# Binding a strand and its neighbouring helix with a nanobody

How do you grip a site that asks for two kinds of chemistry at once? The edge of a β-strand offers backbone groups that need precisely aligned hydrogen-bond partners. The helix beside it offers side chains, some oily and some polar, that need partners of the right shape. That is today's problem, and our target is a bacterial N-acetyltransferase domain-containing protein.

The target sequence: MSPKTREAAEKGLPNALFTVTLYDKDRLIGMGRVIGDGGTVFQIVDIAVLKSYQGQGYGSLIMEHIMQYIKGVAVESTYVSLIADYPADKLYTKFGFIPTEPDSGGMYIKY

The starting nanobody: EVQLQASGGGLVQAGGSLRLSCAASGSKIFVIIVAWYRQSPGKERELVAKSLGIFTYYADSVKGRFTISNDAAKNTVDLQMNSLKPEDTAVYYCNALLLKESGGGIELKLVWGQGTQVTVSS

Co-folded model of the target and the binder:
């Protein structure tokens, strides 16, 4: 999960379509977000669980809720994507995500 | 504020049974998962049983004797403890994942309850 500046977070976070947060008391220990146009394309971003809480099924739980949201709003031709940091690709495969290779690949610019 | 309460503890003879219940206060609380932990004096709290969707975990020391289940009528998650042994003596705590809808998403919160004492006499 890449760090974000305060300015970028203030512009972007209010525009998420769906956000899952996981707290232990007041401590944020996991999250996931869905962004997109609400119909044709969605992207799952910011899936993270704090290291000390990993290995307990929380990543799968966050993904389950995200996928339930997407199933409730997706229509024919809806496209859902994500960028999988290894080794998290195994988590996403369980939810039906497939690599785009060899037909395409991910590309990025970072400012 | 949401509070989580474990109940059903008590004194029981070895070989006996107890049923613990975990309930959240508040009429609109949606309980997703419950884990049961126990702690004996001078020891660390240990995970006893956990239910997460179709996934169920039991510590080796209780496998076959304890069963975690939902009681939809009471909106509780219970721990049925059979064939109790003196080494099962501990304070038992429940830990639940509570779902709260918030604008544009959901908030999942781990909540710890007050414990209930289980004492198994030989």
């Amino acid at each position: 999960m890449s760090p974000k500046t305060r300015e970028a977070a203030e512009k972007g976070l209010p525009n998420a379509l769906f956000t899952v947060t996981l707290y232990d008391k007041d401590r944020l220990i996991g999250m996931g977000r869905v962004i997109g146009d609400g119909g044709t394309v969605f992207q799952i971003v910011d899936i993270a669980v704090l290291k000390s809480y990993q290995g307990q099924g929380y990543g799968s739980l966050i993904m389950e809720h995200i996928m339930q949201y997407i199933k409730g709003v997706a229509v024919e031709s809806t496209y859902v994507s994500l960028i999988a940091d290894y080794p998290a690709d195994k988590l996403y495969t369980k939810f039906g995500f497939i690599p785009t290779e060899p037909d395409s690949g991910g590309m990025y610019i970072k400012y | 504020e949401v509070q989580l309460q474990a109940s059903g503890g008590g004194l029981v003879q070895a070989g006996g049974s107890l049923r613990l219940s975990c309930a959240a206060s508040g009429s609109k609380i949606f309980v997703i998962i419950v884990a049961w932990y126990r702690q004996s004096p001078g020891k660390e709290r240990e995970l006893v049983a956990k239910s997460l969707g179709i996934f169920t975990y039991y510590a080796d020391s209780v496998k076959g004797r304890f069963t975690i289940s939902n009681d939809a009528a009471k909106n509780t998650v219970d721990l049925q403890m059979n064939s109790l042994k003196p080494e099962d003596t501990a304070v038992y705590y429940c830990n639940a994942l509570l779902l709260k809808e918030s604008g544009g998403g959901i908030e999942l919160k781990l909540v710890w309850g007050q414990g209930t004492q289980v004492t198994v006499s030989s």

Residues are numbered sequentially along each chain, without an antibody numbering scheme. Every structure and outcome here is computed, and none has been measured.

In the starting model, the binder's CDR3 runs along the target strand, with Gly104, Ile106, Leu108 and Leu110 bonding to the backbone of target Thr19, Thr21 and Tyr23. Binder Leu97, Ile106, Leu108 and Leu110 also reach the target helix. Each round mutates the running best, which for now is this starting design.

## CDR3 along the target strand

We begin with Gly104Ala + Ile106Thr, and what it produces is weaker predicted binding. Both original residues bond to the target backbone, and Ile106 also rests against target Phe18, Val20 and His65. The variant has no reliable pose. A polar threonine may suit that largely nonpolar patch poorly, or alanine may restrict the loop; we cannot separate the two.

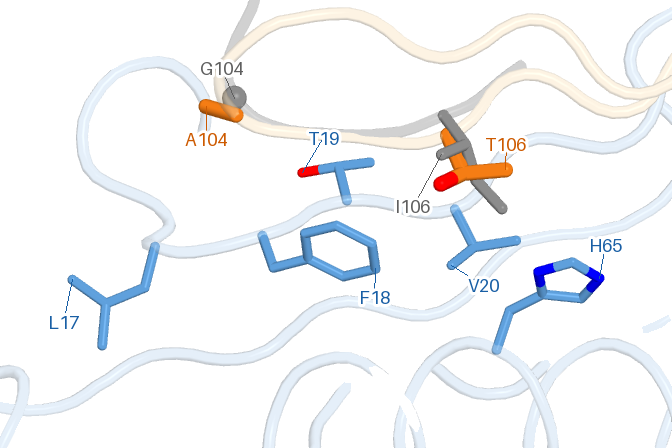
Ile106Thr and Gly104Ala near target Phe18, Thr19, Val20 and His65, with old side chains gray, new ones orange and target residues blue. Here and below, any dashes link polar atoms that lie close in one sampled model; the text counts only contacts that most of the models share.

Leu108Val + Lys109Leu + Leu110Phe, compared with the running best, is predicted to reduce affinity. Leu108 normally touches target Leu22 and Leu61, Lys109 touches target Lys25, and Leu110 touches target Asp24 and Tyr58. Again the binder finds no convincing placement. Valine may be too short to span strand and helix, but that is only one candidate explanation.

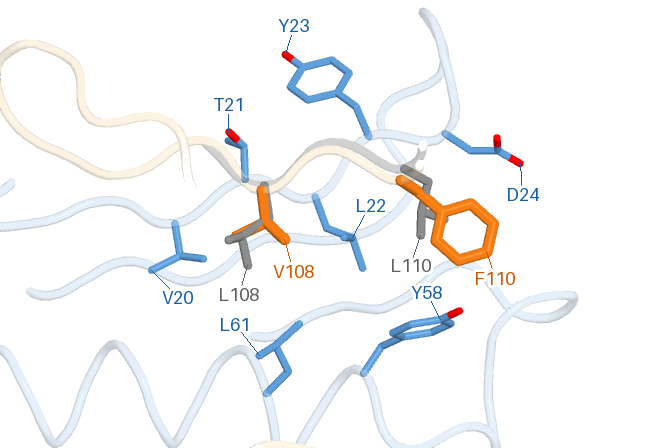
Leu110Phe and Leu108Val beside target Leu22, Asp24, Tyr58 and Leu61.

Leu97Phe + Gly105Pro + Leu108Ile, placed in the running best, shifts predicted binding unfavorably. The two leucines share target Leu22 and Leu61, while Gly105 only grazes target Phe18 and Thr19. With no trustworthy pose, I can only suggest that proline constrains the loop or that the reshaped side chains fit badly. The starting design stays.

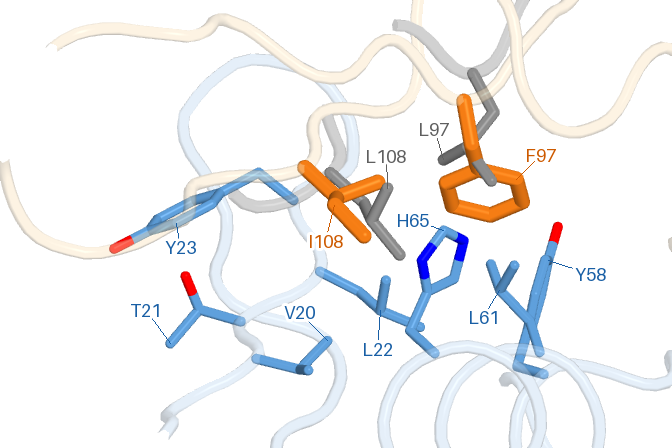
Leu108Ile and Leu97Phe near target Leu22, Tyr58 and Leu61.

## CDR2 and the Tyr23 face

Bottom line on Leu52His + Ile54Asp: improved predicted binding, and a new running best. In CDR2, Leu52 gives up its contact with target Gly57, and neither new residue touches the target consistently. Meanwhile, binder Leu108 gains target His65. The binder may settle a little differently, but the mutated residues' own contacts do not explain the gain.

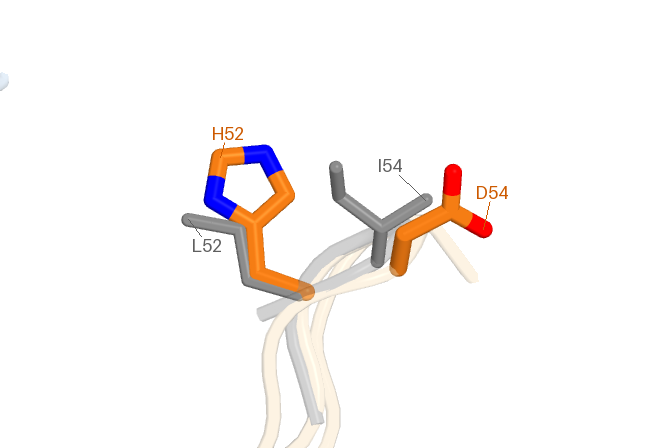
Leu52His and Ile54Asp, with the old binder laid onto the new pose and no target residue close enough to draw.

If I had to sum up the prediction for Phe30Arg + Glu107Ile in a word, it'd be better. Position 30, in CDR1, makes no lasting contact before or after. Position 107 lies against target Tyr23 in both designs, and isoleucine plausibly suits an aromatic ring better than charged glutamate does. The credit belongs to the pair, and we carry both forward.

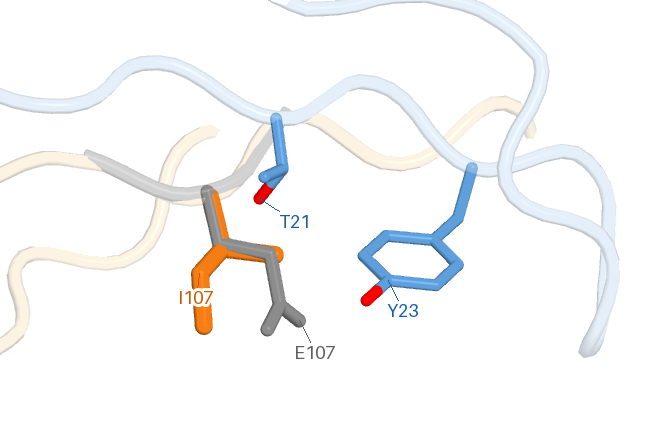
Glu107Ile beside target Thr21 and Tyr23.

## Where the strand meets the loop

What Ile107Val + Leu110Tyr produces is essentially unaltered predicted binding. Valine keeps the contact with target Tyr23. Tyr110 trades target Asp24 for Leu22, retains Tyr58 and adds a backbone bond to Lys25, while binder Lys109 gains target Tyr23 and a salt bridge to Asp26. More contacts need not mean a better design, and the running best stands.

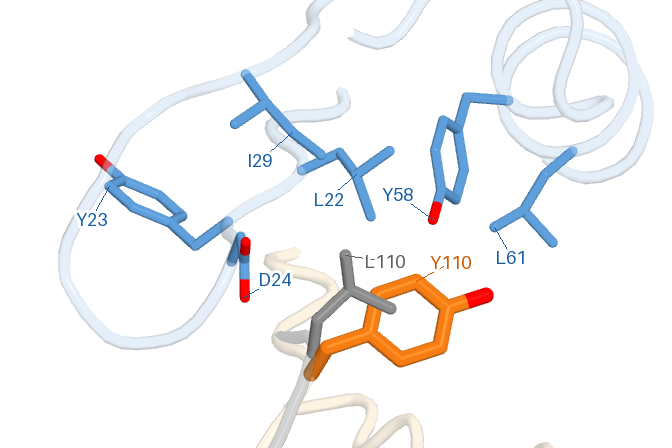
Leu110Tyr among target Leu22, Tyr23, Asp24 and Tyr58.

Leu108Trp + Leu110Arg, compared with the running best, is predicted to reduce affinity sharply. Leu108 by now nestles among target Val20, Leu22, Leu61 and His65, and both leucines bond to the strand. The variant cannot be placed with confidence. I suspect tryptophan overfills that space, although arginine beside target Tyr58 may contribute.

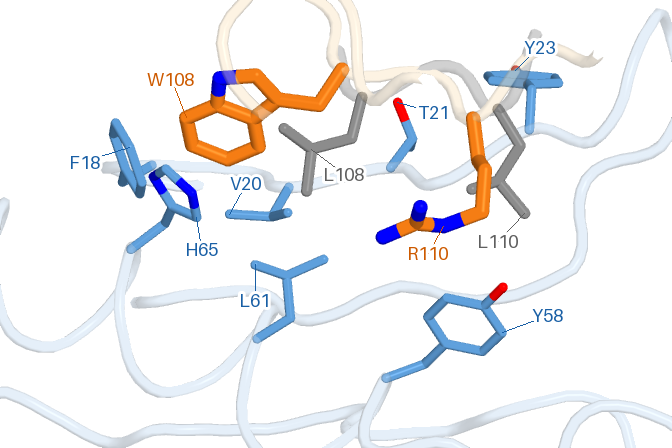
Leu108Trp and Leu110Arg, laid onto the earlier design's pose, near target Val20, Tyr23, Tyr58, Leu61 and His65.

Val34Gly + Thr56Ile + Leu110Asn shifts predicted binding favorably and becomes the running best. Binder positions 34 and 56 stay clear of steady contact. Asn110 gives up leucine's packing but keeps the backbone bond to target Tyr23, adds one to Lys25 and hydrogen-bonds to Asp24. Binder Lys109 again picks up target Tyr23 and Asp26. An amide seems well matched to this polar end of the strand, though the other mutations may help indirectly.

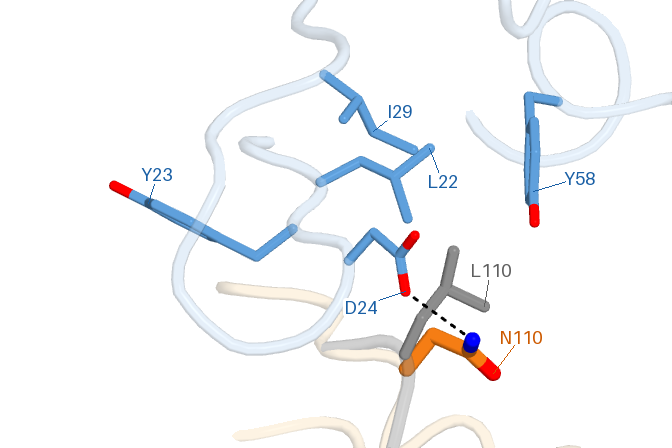
Leu110Asn beside target Tyr23, Asp24 and Tyr58.

## Between strand and helix

Bottom line on Ile106Val: predicted binding is about the same, so isoleucine stays. Valine keeps the packing against target Phe18, Val20 and His65, along with the backbone bonds to Thr19 and Thr21. Both side chains are nonpolar and β-branched, and the extra carbon appears dispensable.

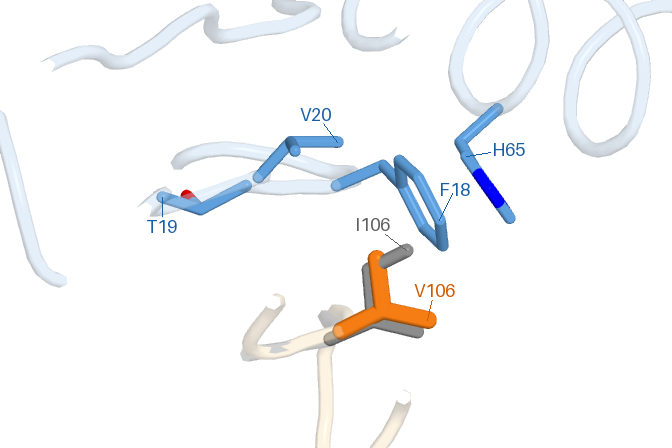
Ile106Val against target Phe18, Val20 and His65.

In a word, the prediction for Ile107Thr + Leu108Phe is worse. Thr107 stays on target Tyr23 and even adds a hydrogen bond to Thr21. Phe108 keeps all of leucine's partners, but binder Leu97 loses target Leu61. The ring may crowd its neighbour, or threonine may cover the tyrosine less well.

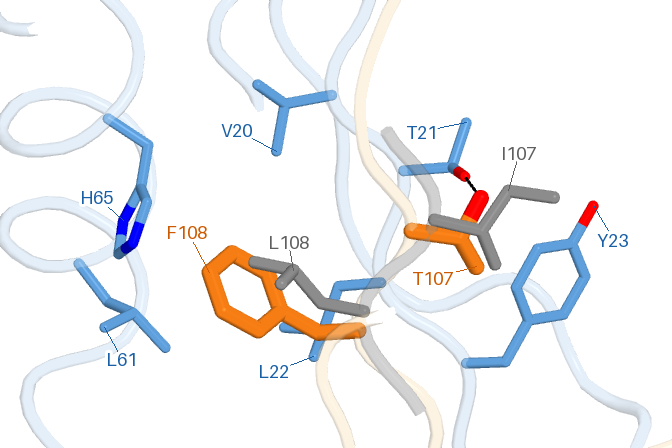
Leu108Phe and Ile107Thr near target Thr21, Leu22, Tyr23, Leu61 and His65.

What Leu97Ile produces is tighter predicted binding, and this time we can credit a single mutation. Either isomer touches target Leu61, so the differences lie elsewhere. Binder Ile32 gains target His65 and binder His52 hydrogen-bonds to target Glu64, while Lys109 loses its hold on target Tyr23, Lys25 and Asp26. My inference is that moving the branch point seats the binder better against the helix. Ile97 joins the running best.

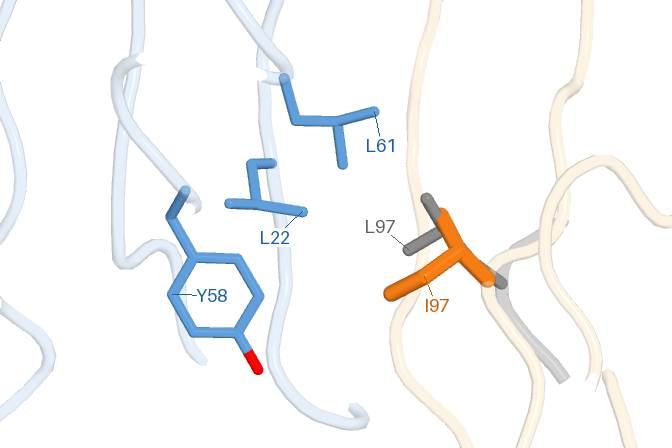
Leu97Ile near target Leu22, Tyr58 and Leu61.

## CDR1 and CDR3 around the helix

Ile32Thr + Leu108Phe is predicted to reduce affinity relative to the running best. Binder residue 32 moves from target His65 to Leu61, and Phe108 again keeps leucine's partners. New contacts form with target Leu22, Gln56 and Tyr58, but binder Ile106 loses target Val20 and Asn110 loses its backbone bond to target Lys25. Two setbacks now share Phe108, which suggests that its bulk disturbs the pairing, although it is not tested alone.

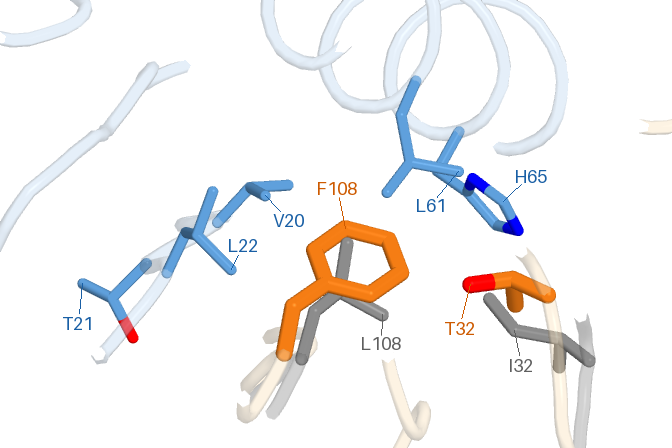
Leu108Phe and Ile32Thr near target Val20, Leu22, Leu61 and His65.

Ile33Arg + Gly104Ala + Ile106Phe, placed in the running best, shifts predicted binding very unfavorably. Ile33 rests on target Leu61, whereas arginine only brushes target Gln56 and Tyr58. Ala104 keeps its backbone bond, and Phe106 keeps isoleucine's contacts while adding target Gln68. Losing nonpolar cover on the helix is a plausible cause, but we cannot clear the other two mutations.

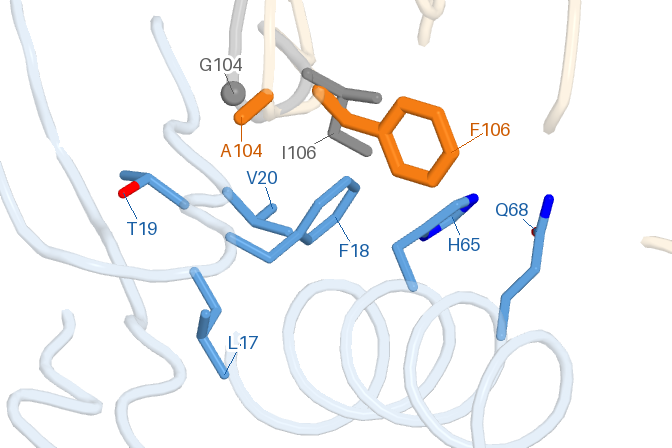
Ile106Phe and Gly104Ala near target Phe18, Thr19, Val20, His65 and Gln68.

## The flanks of the paired strand

Bottom line on Lys109Tyr + Asn110Gly: poorer predicted binding. Tyr109 packs against target Tyr23, which lysine only skims. Gly110 keeps the backbone bond to that tyrosine but loses the one to target Lys25, as well as asparagine's hydrogen bonds to Asp24 and Tyr58. Binder Leu108 also lets go of target His65. Glycine probably leaves this end of the strand less well anchored.

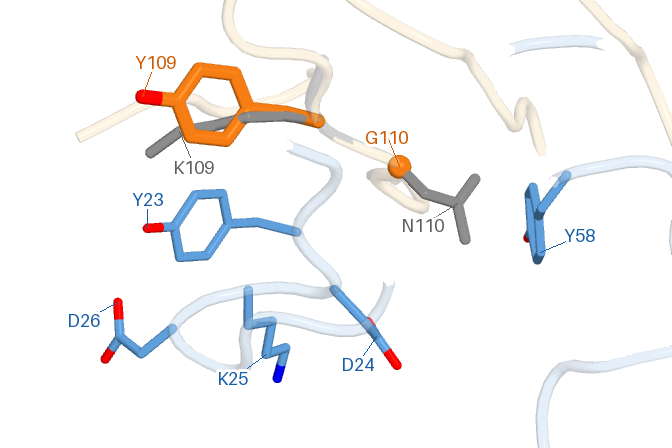
Asn110Gly and Lys109Tyr beside target Tyr23, Asp24, Lys25 and Tyr58.

Now take Ile106Val again, this time with Ile97 present: in a word, the prediction is neutral. Valine once more preserves the backbone bonds and the contacts with target Phe18, Val20 and His65. The tolerance holds in both backgrounds, and we keep isoleucine.

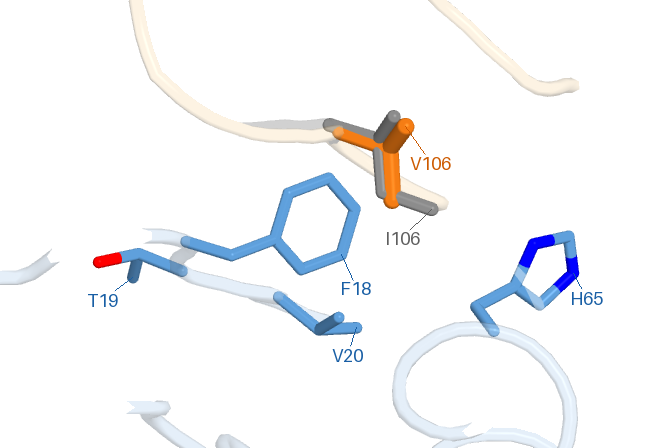
Ile106Val beside target Phe18, Thr19, Val20 and His65.

What Gly104Ser + Gly105Tyr + Lys109Arg produces is little change in predicted binding. Ser104 retains the backbone bond to target Thr19, and Tyr105 packs on that residue, which glycine hardly reaches. Arg109 turns lysine's glancing contacts into packing on target Tyr23 and Lys25, a hydrogen bond to the Lys25 backbone and a salt bridge with Asp26. Binder Ile32, however, loses target His65. Gains and losses may cancel, and the running best is unchanged.

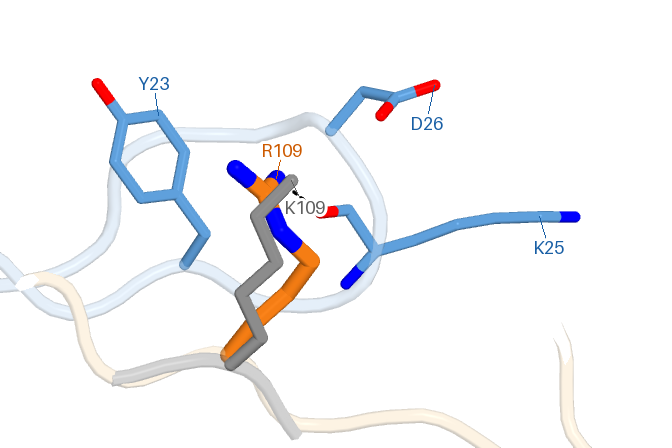
Lys109Arg beside target Tyr23, Lys25 and Asp26.

## What this target asks of a binder

The best design overall is the one from the Leu97Ile round: EVQLQASGGGLVQAGGSLRLSCAASGSKIRVIIGAWYRQSPGKERELVAKSHGDFIYYADSVKGRFTISNDAAKNTVDLQMNSLKPEDTAVYYCNAILLKESGGGIILKNVWGQGTQVTVSS

It carries Phe30Arg + Val34Gly + Leu52His + Ile54Asp + Thr56Ile + Leu97Ile + Glu107Ile + Leu110Asn. Its predicted binding is far better than the start's, although the modelled interface is only moderately confident, and binder Glu1 sits near the like charge of target Asp26.

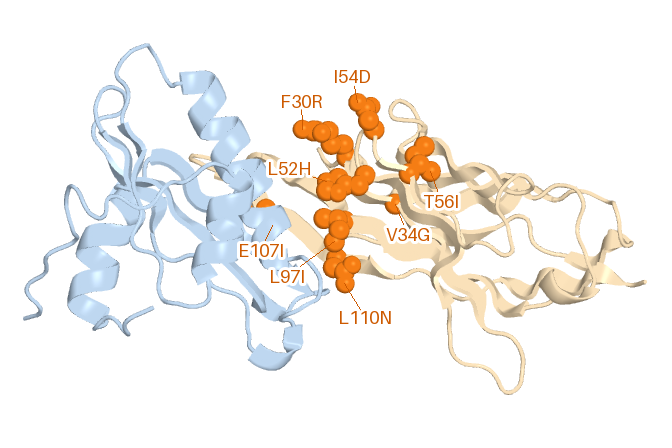
The final complex, with the target pale blue, the binder pale orange and side chains that differ from the start as orange spheres.

So what do the predictions favor? The foundation is backbone pairing of binder positions 104, 106, 108 and 110 with target Thr19, Thr21, Tyr23 and Lys25. Along that strand, they favor isoleucine or valine at 106, a branched nonpolar residue at 107 against target Tyr23, and leucine at 108 between strand and helix. Asparagine at 110 suits target Asp24 and Tyr58. Against the helix, the favored design uses Ile33 and Ile97 on target Leu61, Ile32 on His65, and His52 bonding to Glu64.

The predictions counsel against aromatic bulk at 108, glycine at 110, and polar or charged replacements at 32 and 33, though all of these are tested only in combination. Every variant that replaces Leu108 fares worse, so I would leave it alone. Nor would I chase the salt bridge to target Asp26, since predicted binding can improve even as that bridge is lost.